The antibody Fv covers a mostly helical surface of Arabidopsis thaliana PSB27-H1, a chloroplast photosystem II repair protein. The site runs from a patch of mixed polar and hydrophobic side chains, past a phenylalanine and a loop, to a cluster of positive charges.

Target sequence: AEDEEYIKDTSAVISKVRSTLSMQKTDPNVADAVAELREASNSWVAKYRKEKALLGKASFRDIYSALNAVSGHYVSFGPTAPIPAKRKARILEEMETAEKALTRGR

Starting Fv: VH: EVQLVQSGAEVKKPGESLKISCKGSGYTFTEYDIGWVRQMPGKGLEWMGLILIDEGFTEYSPSFQGQVTISADKSITTAYLQWSSLKASDTAMYYCARMRNYFSFYADSWGQGTLVTVSS VL: DIVMTQTPLSSPVTLGQPASISCRSSQSLLLLPGNNLLSWLQQRPGQPPRLLIYEASKRYSGVPDRFSGSGAGTDFTLKISRVEAEDVGVYYCMQNYKFPNTFGGGTKVEIK

The predicted pose of the binder on its target:
Amino acid sequence: AEDEEYIKDTSAVISKVRSTLSMQKTDPNVADAVAELREASNSWVAKYRKEKALLGKASFRDIYSALNAVSGHYVSFGPTAPIPAKRKARILEEMETAEKALTRGR
Amino acid sequence: EVQLVQSGAEVKKPGESLKISCKGSGYTFTEYDIGWVRQMPGKGLEWMGLILIDEGFTEYSPSFQGQVTISADKSITTAYLQWSSLKASDTAMYYCARMRNYFSFYADSWGQGTLVTVSS
Amino acid sequence: DIVMTQTPLSSPVTLGQPASISCRSSQSLLLLPGNNLLSWLQQRPGQPPRLLIYEASKRYSGVPDRFSGSGAGTDFTLKISRVEAEDVGVYYCMQNYKFPNTFGGGTKVEIK
């Protein structure tokens, strides 16, 4: 069903955010991971932002906000500029909250 | 209420040093960034650089890299813009601006400005 | 750096009539679908800049509803539905997409 696809796709993008933000700043693959996350973020938003049933869901709003924050950092400062530690923690906390809402159909 | 209060106008000679300040109040200082903007007489606005207050990370626009130093003192909720050797071309109005968190980087509150005049 | 081009340079307007200001960027300001990182600022005579619109179309807190922003990608518009005397000043667009933030050249709104 559409709800199953939404849960699957959203969980995948959350996982991609977590894995990318967990990389050491010296990891030679960080730029590629950032590029992949950018594409995944763009695809997720394009697919779901126009679905009326999702606009009211906390999971959608929280993920959308987090993806914009991550994408904005890397566009502005480059793929190898680490997100400052406290800001990264806030983003990851928002992702966790969204994931909990997601599993409750919210 | 959010306020950014800047230090007073300065009249200096070429070669002198200068440090101007921007004190934030009415909000949690470490949750926002501070940017500095130059407005030359009769001209538009130019972004000089920013400081991520909590981390101390600074970033400068290319034309200002190496020309000024941006810093902050969290204990007194104050950001600074500093020149080691002023030039006549530094004559301008300088604004500090509070930057929205989460990398949207729009400036939602502005200081009143500090006029710096550099003349021989 | 992203170049921001504003038109017109000057917009003399009769009180109570609308004003419209255009801003074009040298590249798209679309961060993710639906989110265009473009701000509009107002600078009244002798005053610092003031935020009016963020994310192309969102009105900042305390900004009168006669101000509205629209547009996407590279082409953006600020509209003042009914110009009041307090609206005199210079208006700037600013891109927040890529550091360093850059500004349009400004549009002077004045009462004729």

All structures and binding changes here come from computer prediction, with nothing measured at the bench. Numbering is sequential along each chain. Antibody residues are labelled heavy or light, and the rest belong to the target.

At the start, light Leu31, Leu32 and Pro33 of CDR-L1 lie against the helices carrying target Val45 and Asn68. The heavy chain presents acidic residues to Lys86 and Arg87, and both chains touch Phe77. Each step modifies the parent sequence, meaning the best design so far.

Step 1 combines light Leu32 to Tyr with light Pro33 to Ala, and predicted binding is much weaker. The leucine sits among Ser41, Asn42, Val45, Leu67, Asn68 and Ser71, while the proline rests on Asn42, Val45 and Ala46. The variant cannot be placed reliably. Tyrosine may be too bulky here, but either substitution could be responsible.

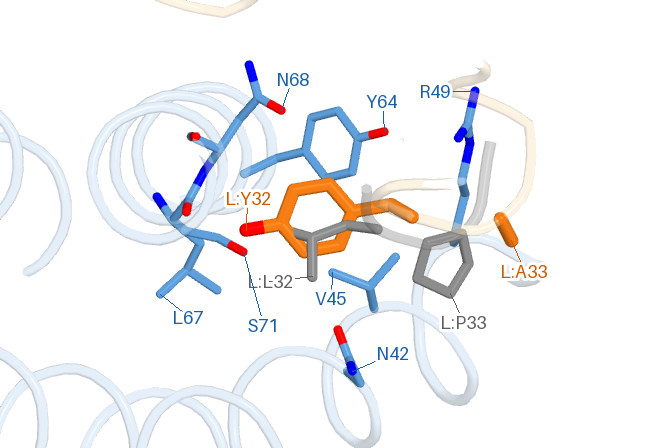
Light Leu32 to Tyr and Pro33 to Ala, with old side chains in gray, new ones in orange, and target residues including Asn42, Val45 and Asn68 in blue. These views use one predicted model apiece and draw its polar contacts as dashes; the discussion ignores those that don't recur across predictions.

Step 2, heavy Leu52 to Met, strengthens predicted binding. This CDR-H2 position keeps its contact with Arg87 and trades Pro84 for Phe77, while light Phe99 stops resting against Ser76. Methionine's flexible, sulfur-containing chain often sits well beside aromatic rings, which may explain the gain. The substitution joins the parent sequence.

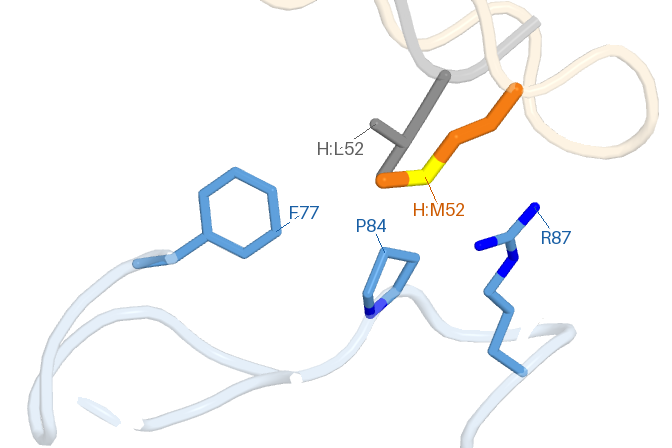
Heavy Leu52 to Met, with target Phe77, Pro84 and Arg87.

Step 3 pairs heavy Asp54 to Glu with light Asn96 to Asp, giving stronger predicted binding. In the parent, heavy Asp54 has a backbone hydrogen bond to Lys86 and a salt bridge to Arg87. The longer glutamate lies along Lys86 and pairs with its charge. Light position 96 has no consistent target contact in either form, though an indirect contribution is possible. Both substitutions carry forward.

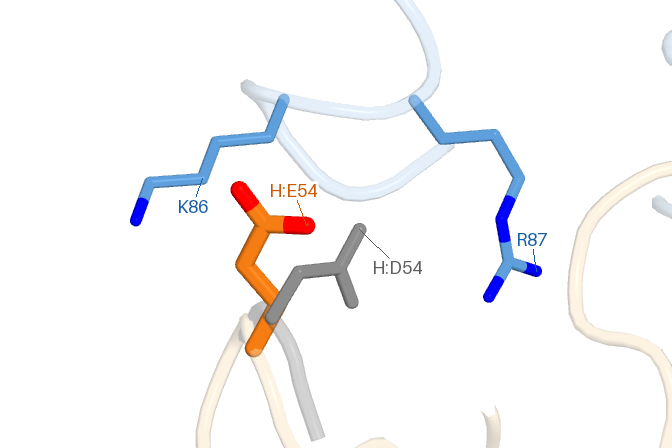
Heavy Asp54 to Glu beside target Lys86 and Arg87.

In step 4, heavy Tyr102 to Thr makes predicted binding weaker. The CDR-H3 tyrosine touches Ala69, Arg87, Arg90, Ile91 and Glu94, and hydrogen bonds to Glu94. Threonine hydrogen bonds to Arg90 but loses Glu94, and light-chain hydrogen bonds to Arg38 and Arg49 also disappear. A new salt bridge from heavy Glu55 to Arg90 apparently cannot compensate, and the parent stands.

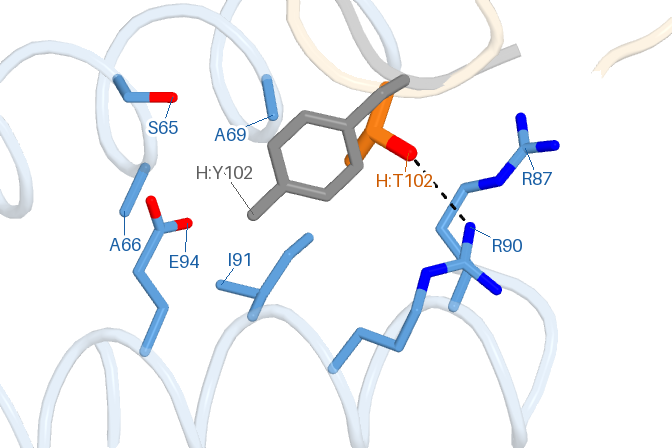
Heavy Tyr102 to Thr among target residues including Ala69, Arg87, Arg90 and Glu94.

Step 5 changes light Leu31 to Gln, light Gly34 to Phe and light Phe99 to Thr. Predicted binding is far weaker, and no dependable complex emerges. In the parent, the leucine covers Asn68, Ser71, Gly72 and Val75, the glycine grazes Arg49 and Tyr64, and the phenylalanine meets Phe77. Lost hydrophobic contact or crowding within CDR-L1 could each contribute.

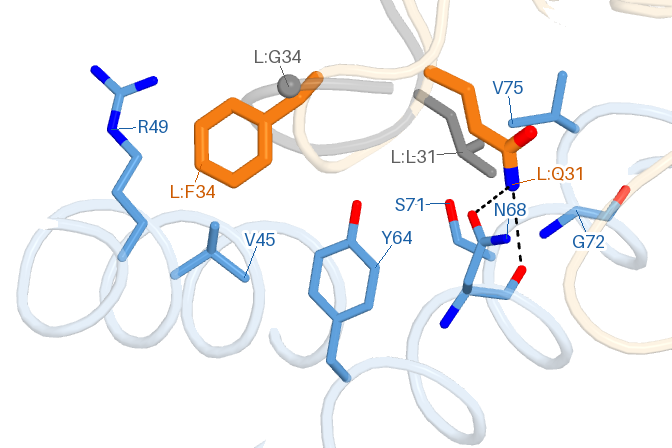
Light Leu31 to Gln and Gly34 to Phe, near target Arg49, Tyr64, Asn68 and Val75.

With heavy Glu54 to Gln and light Leu32 to Lys, step 6 gives much weaker predicted binding. The first removes the charge that pairs with Lys86, and the second puts a charge where leucine nestles against Val45 and Leu67. Both look unfavorable, but the new pose is too uncertain to interpret.

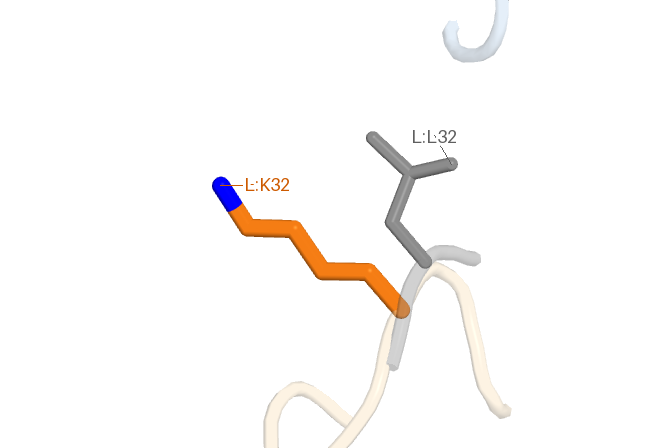
Light Leu32 to Lys, with the old binder overlaid on the new pose and no target residue near enough to draw.

Step 7 combines heavy Tyr102 to Thr with light Tyr97 to Leu, and predicted binding is weaker. The threonine only brushes Ala69 and Arg87. In CDR-L3, leucine keeps the Val75 contact but lacks tyrosine's hydrogen bond to Arg38. Since the threonine was already detrimental alone, the leucine's effect is unclear.

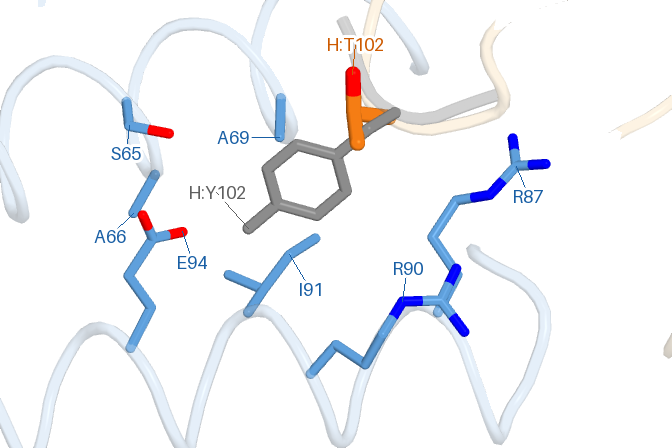
Heavy Tyr102 to Thr, shown with target Ala69, Arg87, Ile91 and their neighbors.

Light Asn35 to Leu, in step 8, weakens predicted binding. A hydrogen bond to Asn68 becomes simple side-chain contact, and several heavy-chain contacts shift. Leucine is similar in size to asparagine, so the likely problem is that the target's amide loses a polar partner.

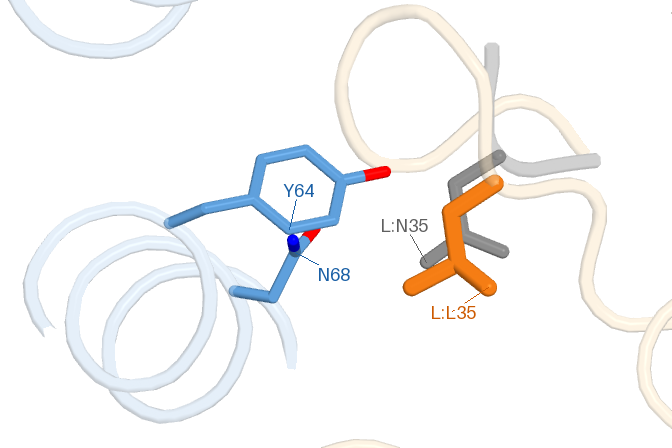
Light Asn35 to Leu beside target Tyr64 and Asn68.

Step 9 introduces light Pro33 to Val and light Lys98 to Ile, with weaker predicted binding as the result. Valine keeps Val45 but loses Ala46, and its backbone bonds to Asn42 and Tyr64 instead of Arg49. Neighboring light Leu32 loses Val45. Light position 98 only skims Val75 and Ser76 either way. A shifted CDR-L1 is a plausible cause, although neither substitution is isolated.

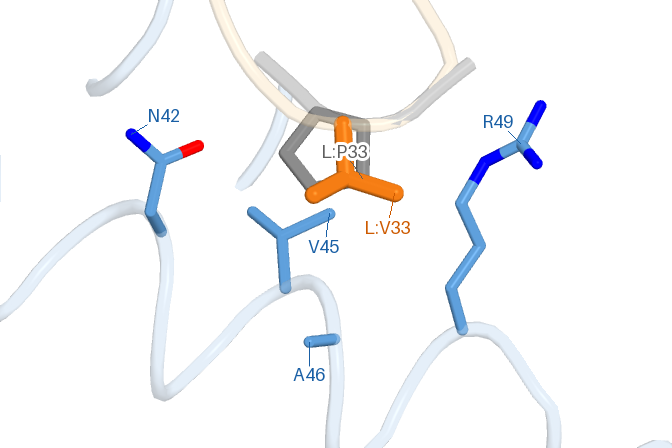
Light Pro33 to Val, with target Asn42, Val45, Ala46 and Arg49.

Step 10 is light Leu31 to Ala, and predicted binding is far weaker, with no reliable placement on the target. Alanine could in principle retain the backbone hydrogen bond to Arg38, but its methyl group cannot span Asn68, Ser71, Gly72 and Val75. This suggests that the leucine side chain is an anchor, filling the space over the target's glycine.

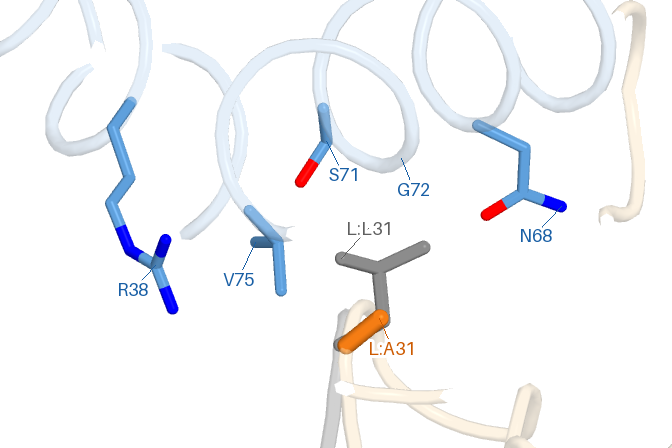
Light Leu31 to Ala, with target Arg38, Asn68, Ser71, Gly72 and Val75.

Step 11 brings together heavy Met52 to Glu, heavy Glu54 to Asp and light Tyr97 to Phe. Predicted binding is stronger. Heavy position 52 moves from Phe77 to Pro84, and the restored aspartate keeps the Lys86 salt bridge. Light Phe97 holds on to Val75 without the hydrogen bond to Arg38, so that bond seems dispensable. Extra negative charge near the basic cluster may help, but no single substitution can take the credit. All three enter the parent sequence.

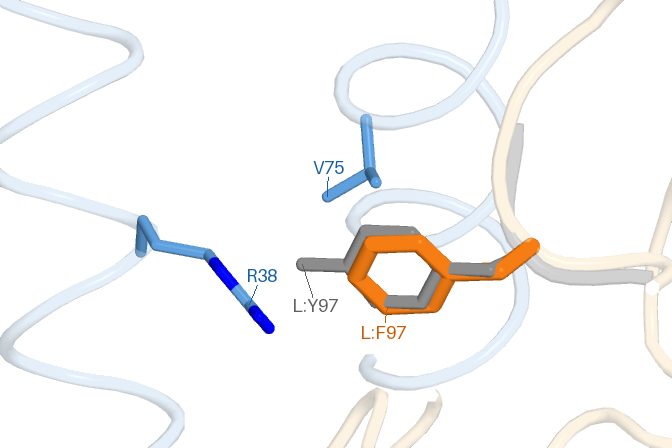
Light Tyr97 to Phe beside target Arg38 and Val75.

In step 12, heavy Glu55 to Phe, heavy Phe105 to His and light Asn35 to His together leave predicted binding much weaker. In the parent, the glutamate touches Pro84 and hydrogen bonds to the Ala85 backbone, the phenylalanine covers Gly72, and the asparagine bonds to Asn68. The variant has no trustworthy pose, and disruption at any of these sites could be the cause.

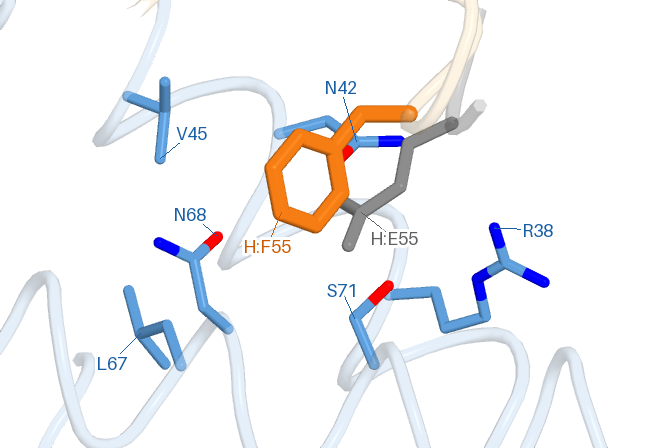
Heavy Glu55 to Phe, with the old binder overlaid on the new pose and target residues including Arg38, Val45 and Asn68.

Step 13, light Pro33 to Gln, leaves predicted binding essentially unchanged. The ring's contacts with Asn42, Val45 and Ala46 vanish, but the backbone hydrogen bonds to Arg49 and Tyr64 survive. New salt bridges, from heavy Glu31 to Arg90 and heavy Glu52 to Arg87, may offset the loss. The parent keeps proline.

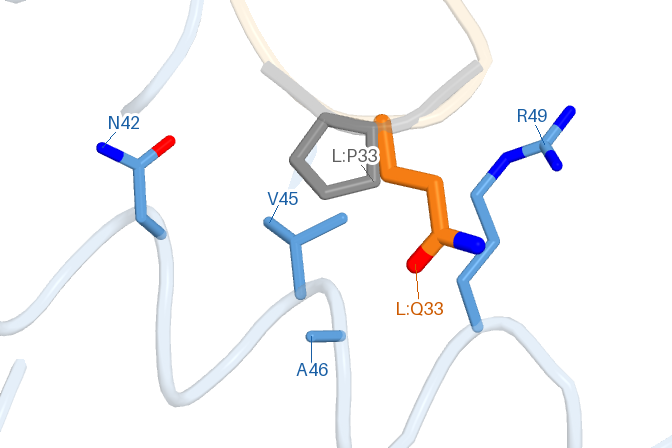
Light Pro33 to Gln near target Asn42, Val45, Ala46 and Arg49.

Step 14 applies heavy Tyr102 to Thr to the current parent, and predicted binding comes out much weaker. Tyrosine lies against Ala69 and Arg87, which threonine hardly reaches. Heavy Asp54 also loses its Lys86 salt bridge, and heavy Phe103 leaves Ser65. The large ring may therefore help seat the surrounding loops.

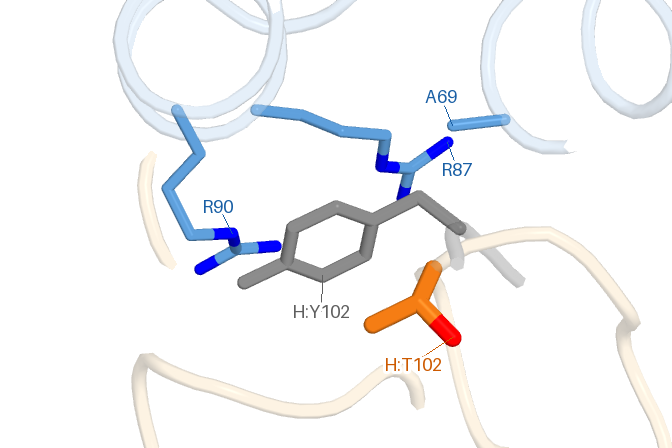
Heavy Tyr102 to Thr, with target Ala69, Arg87 and Arg90.

Light Pro33 to Met, in step 15, gives far weaker predicted binding. Methionine keeps both backbone hydrogen bonds and touches Ala46 and Arg49, but loses Asn42 and Val45. Elsewhere, heavy Asp33 loses its salt bridge to Arg87. Glutamine gave up the proline's ring contacts at no evident cost, so the local contacts do not explain this drop.

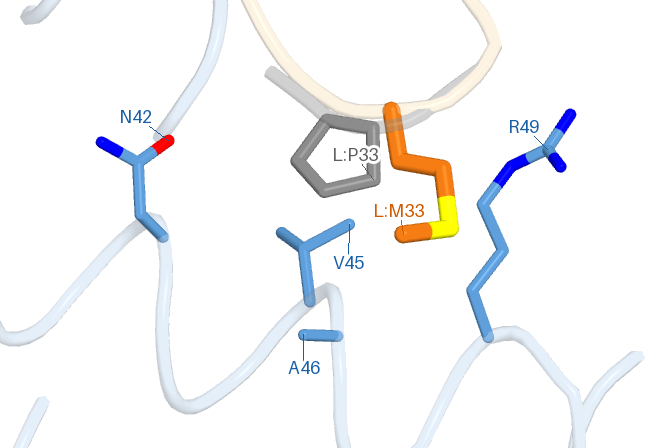
Light Pro33 to Met beside target Asn42, Val45, Ala46 and Arg49.

Step 16 changes light Lys98 to Tyr, and predicted binding is much weaker, with no convincing bound arrangement. The lysine makes only glancing contact with Val75 and Ser76, too little to account for the result. An effect on the shape or charge of CDR-L3 is possible.

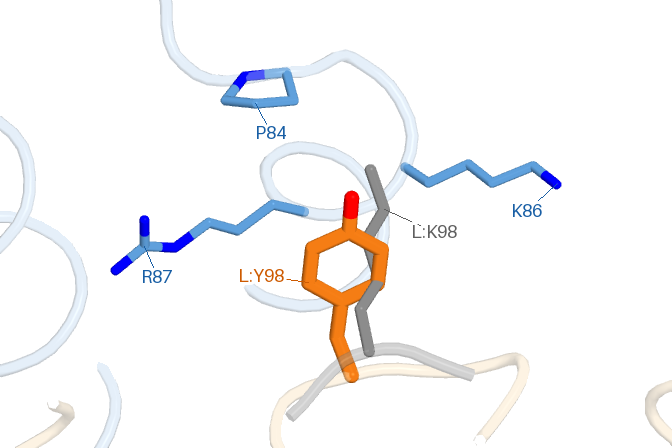
Light Lys98 to Tyr, with the old binder overlaid on the new pose and target Pro84, Lys86 and Arg87.

The best design is the one from step 11, with much stronger predicted binding than the start and a confidently modelled interface. Its net substitutions are heavy Leu52 to Glu, light Asn96 to Asp and light Tyr97 to Phe.

Final Fv: VH: EVQLVQSGAEVKKPGESLKISCKGSGYTFTEYDIGWVRQMPGKGLEWMGLIEIDEGFTEYSPSFQGQVTISADKSITTAYLQWSSLKASDTAMYYCARMRNYFSFYADSWGQGTLVTVSS VL: DIVMTQTPLSSPVTLGQPASISCRSSQSLLLLPGNNLLSWLQQRPGQPPRLLIYEASKRYSGVPDRFSGSGAGTDFTLKISRVEAEDVGVYYCMQDFKFPNTFGGGTKVEIK

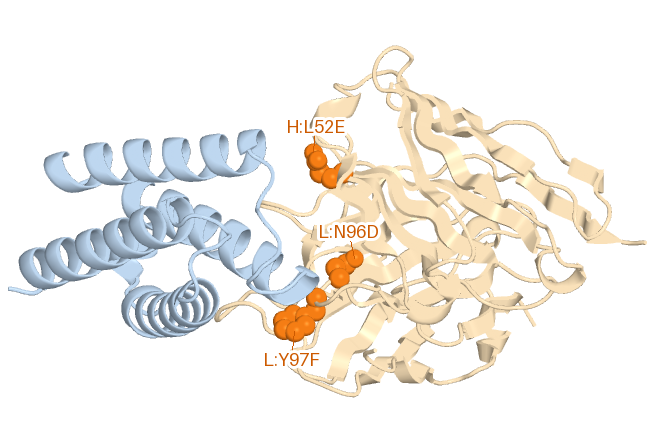
The whole final complex, with the target in pale blue, the binder in pale orange and side chains that differ from the start as orange spheres.

On the helical patch, the predictions favor leucine at light 31, probably leucine at light 32, and a hydrogen-bonding partner for Asn68 at light 35. Light 33 accepts proline or glutamine. The best design also meets Val75 and Phe77 with aromatic rings at light 97 and 99. Around Lys86 and Arg87, the predictions favor tyrosine at heavy 102 and an acidic surface from heavy 33, 52, 54 and 55, with either Asp or Glu at heavy 54, although those charges were not tested separately.

They argue against shrinking light Leu31 or heavy Tyr102, and against leucine at light 35, methionine at light 33 or tyrosine at light 98. Bulk or charge at light 32 also looks risky, on the evidence of combined substitutions.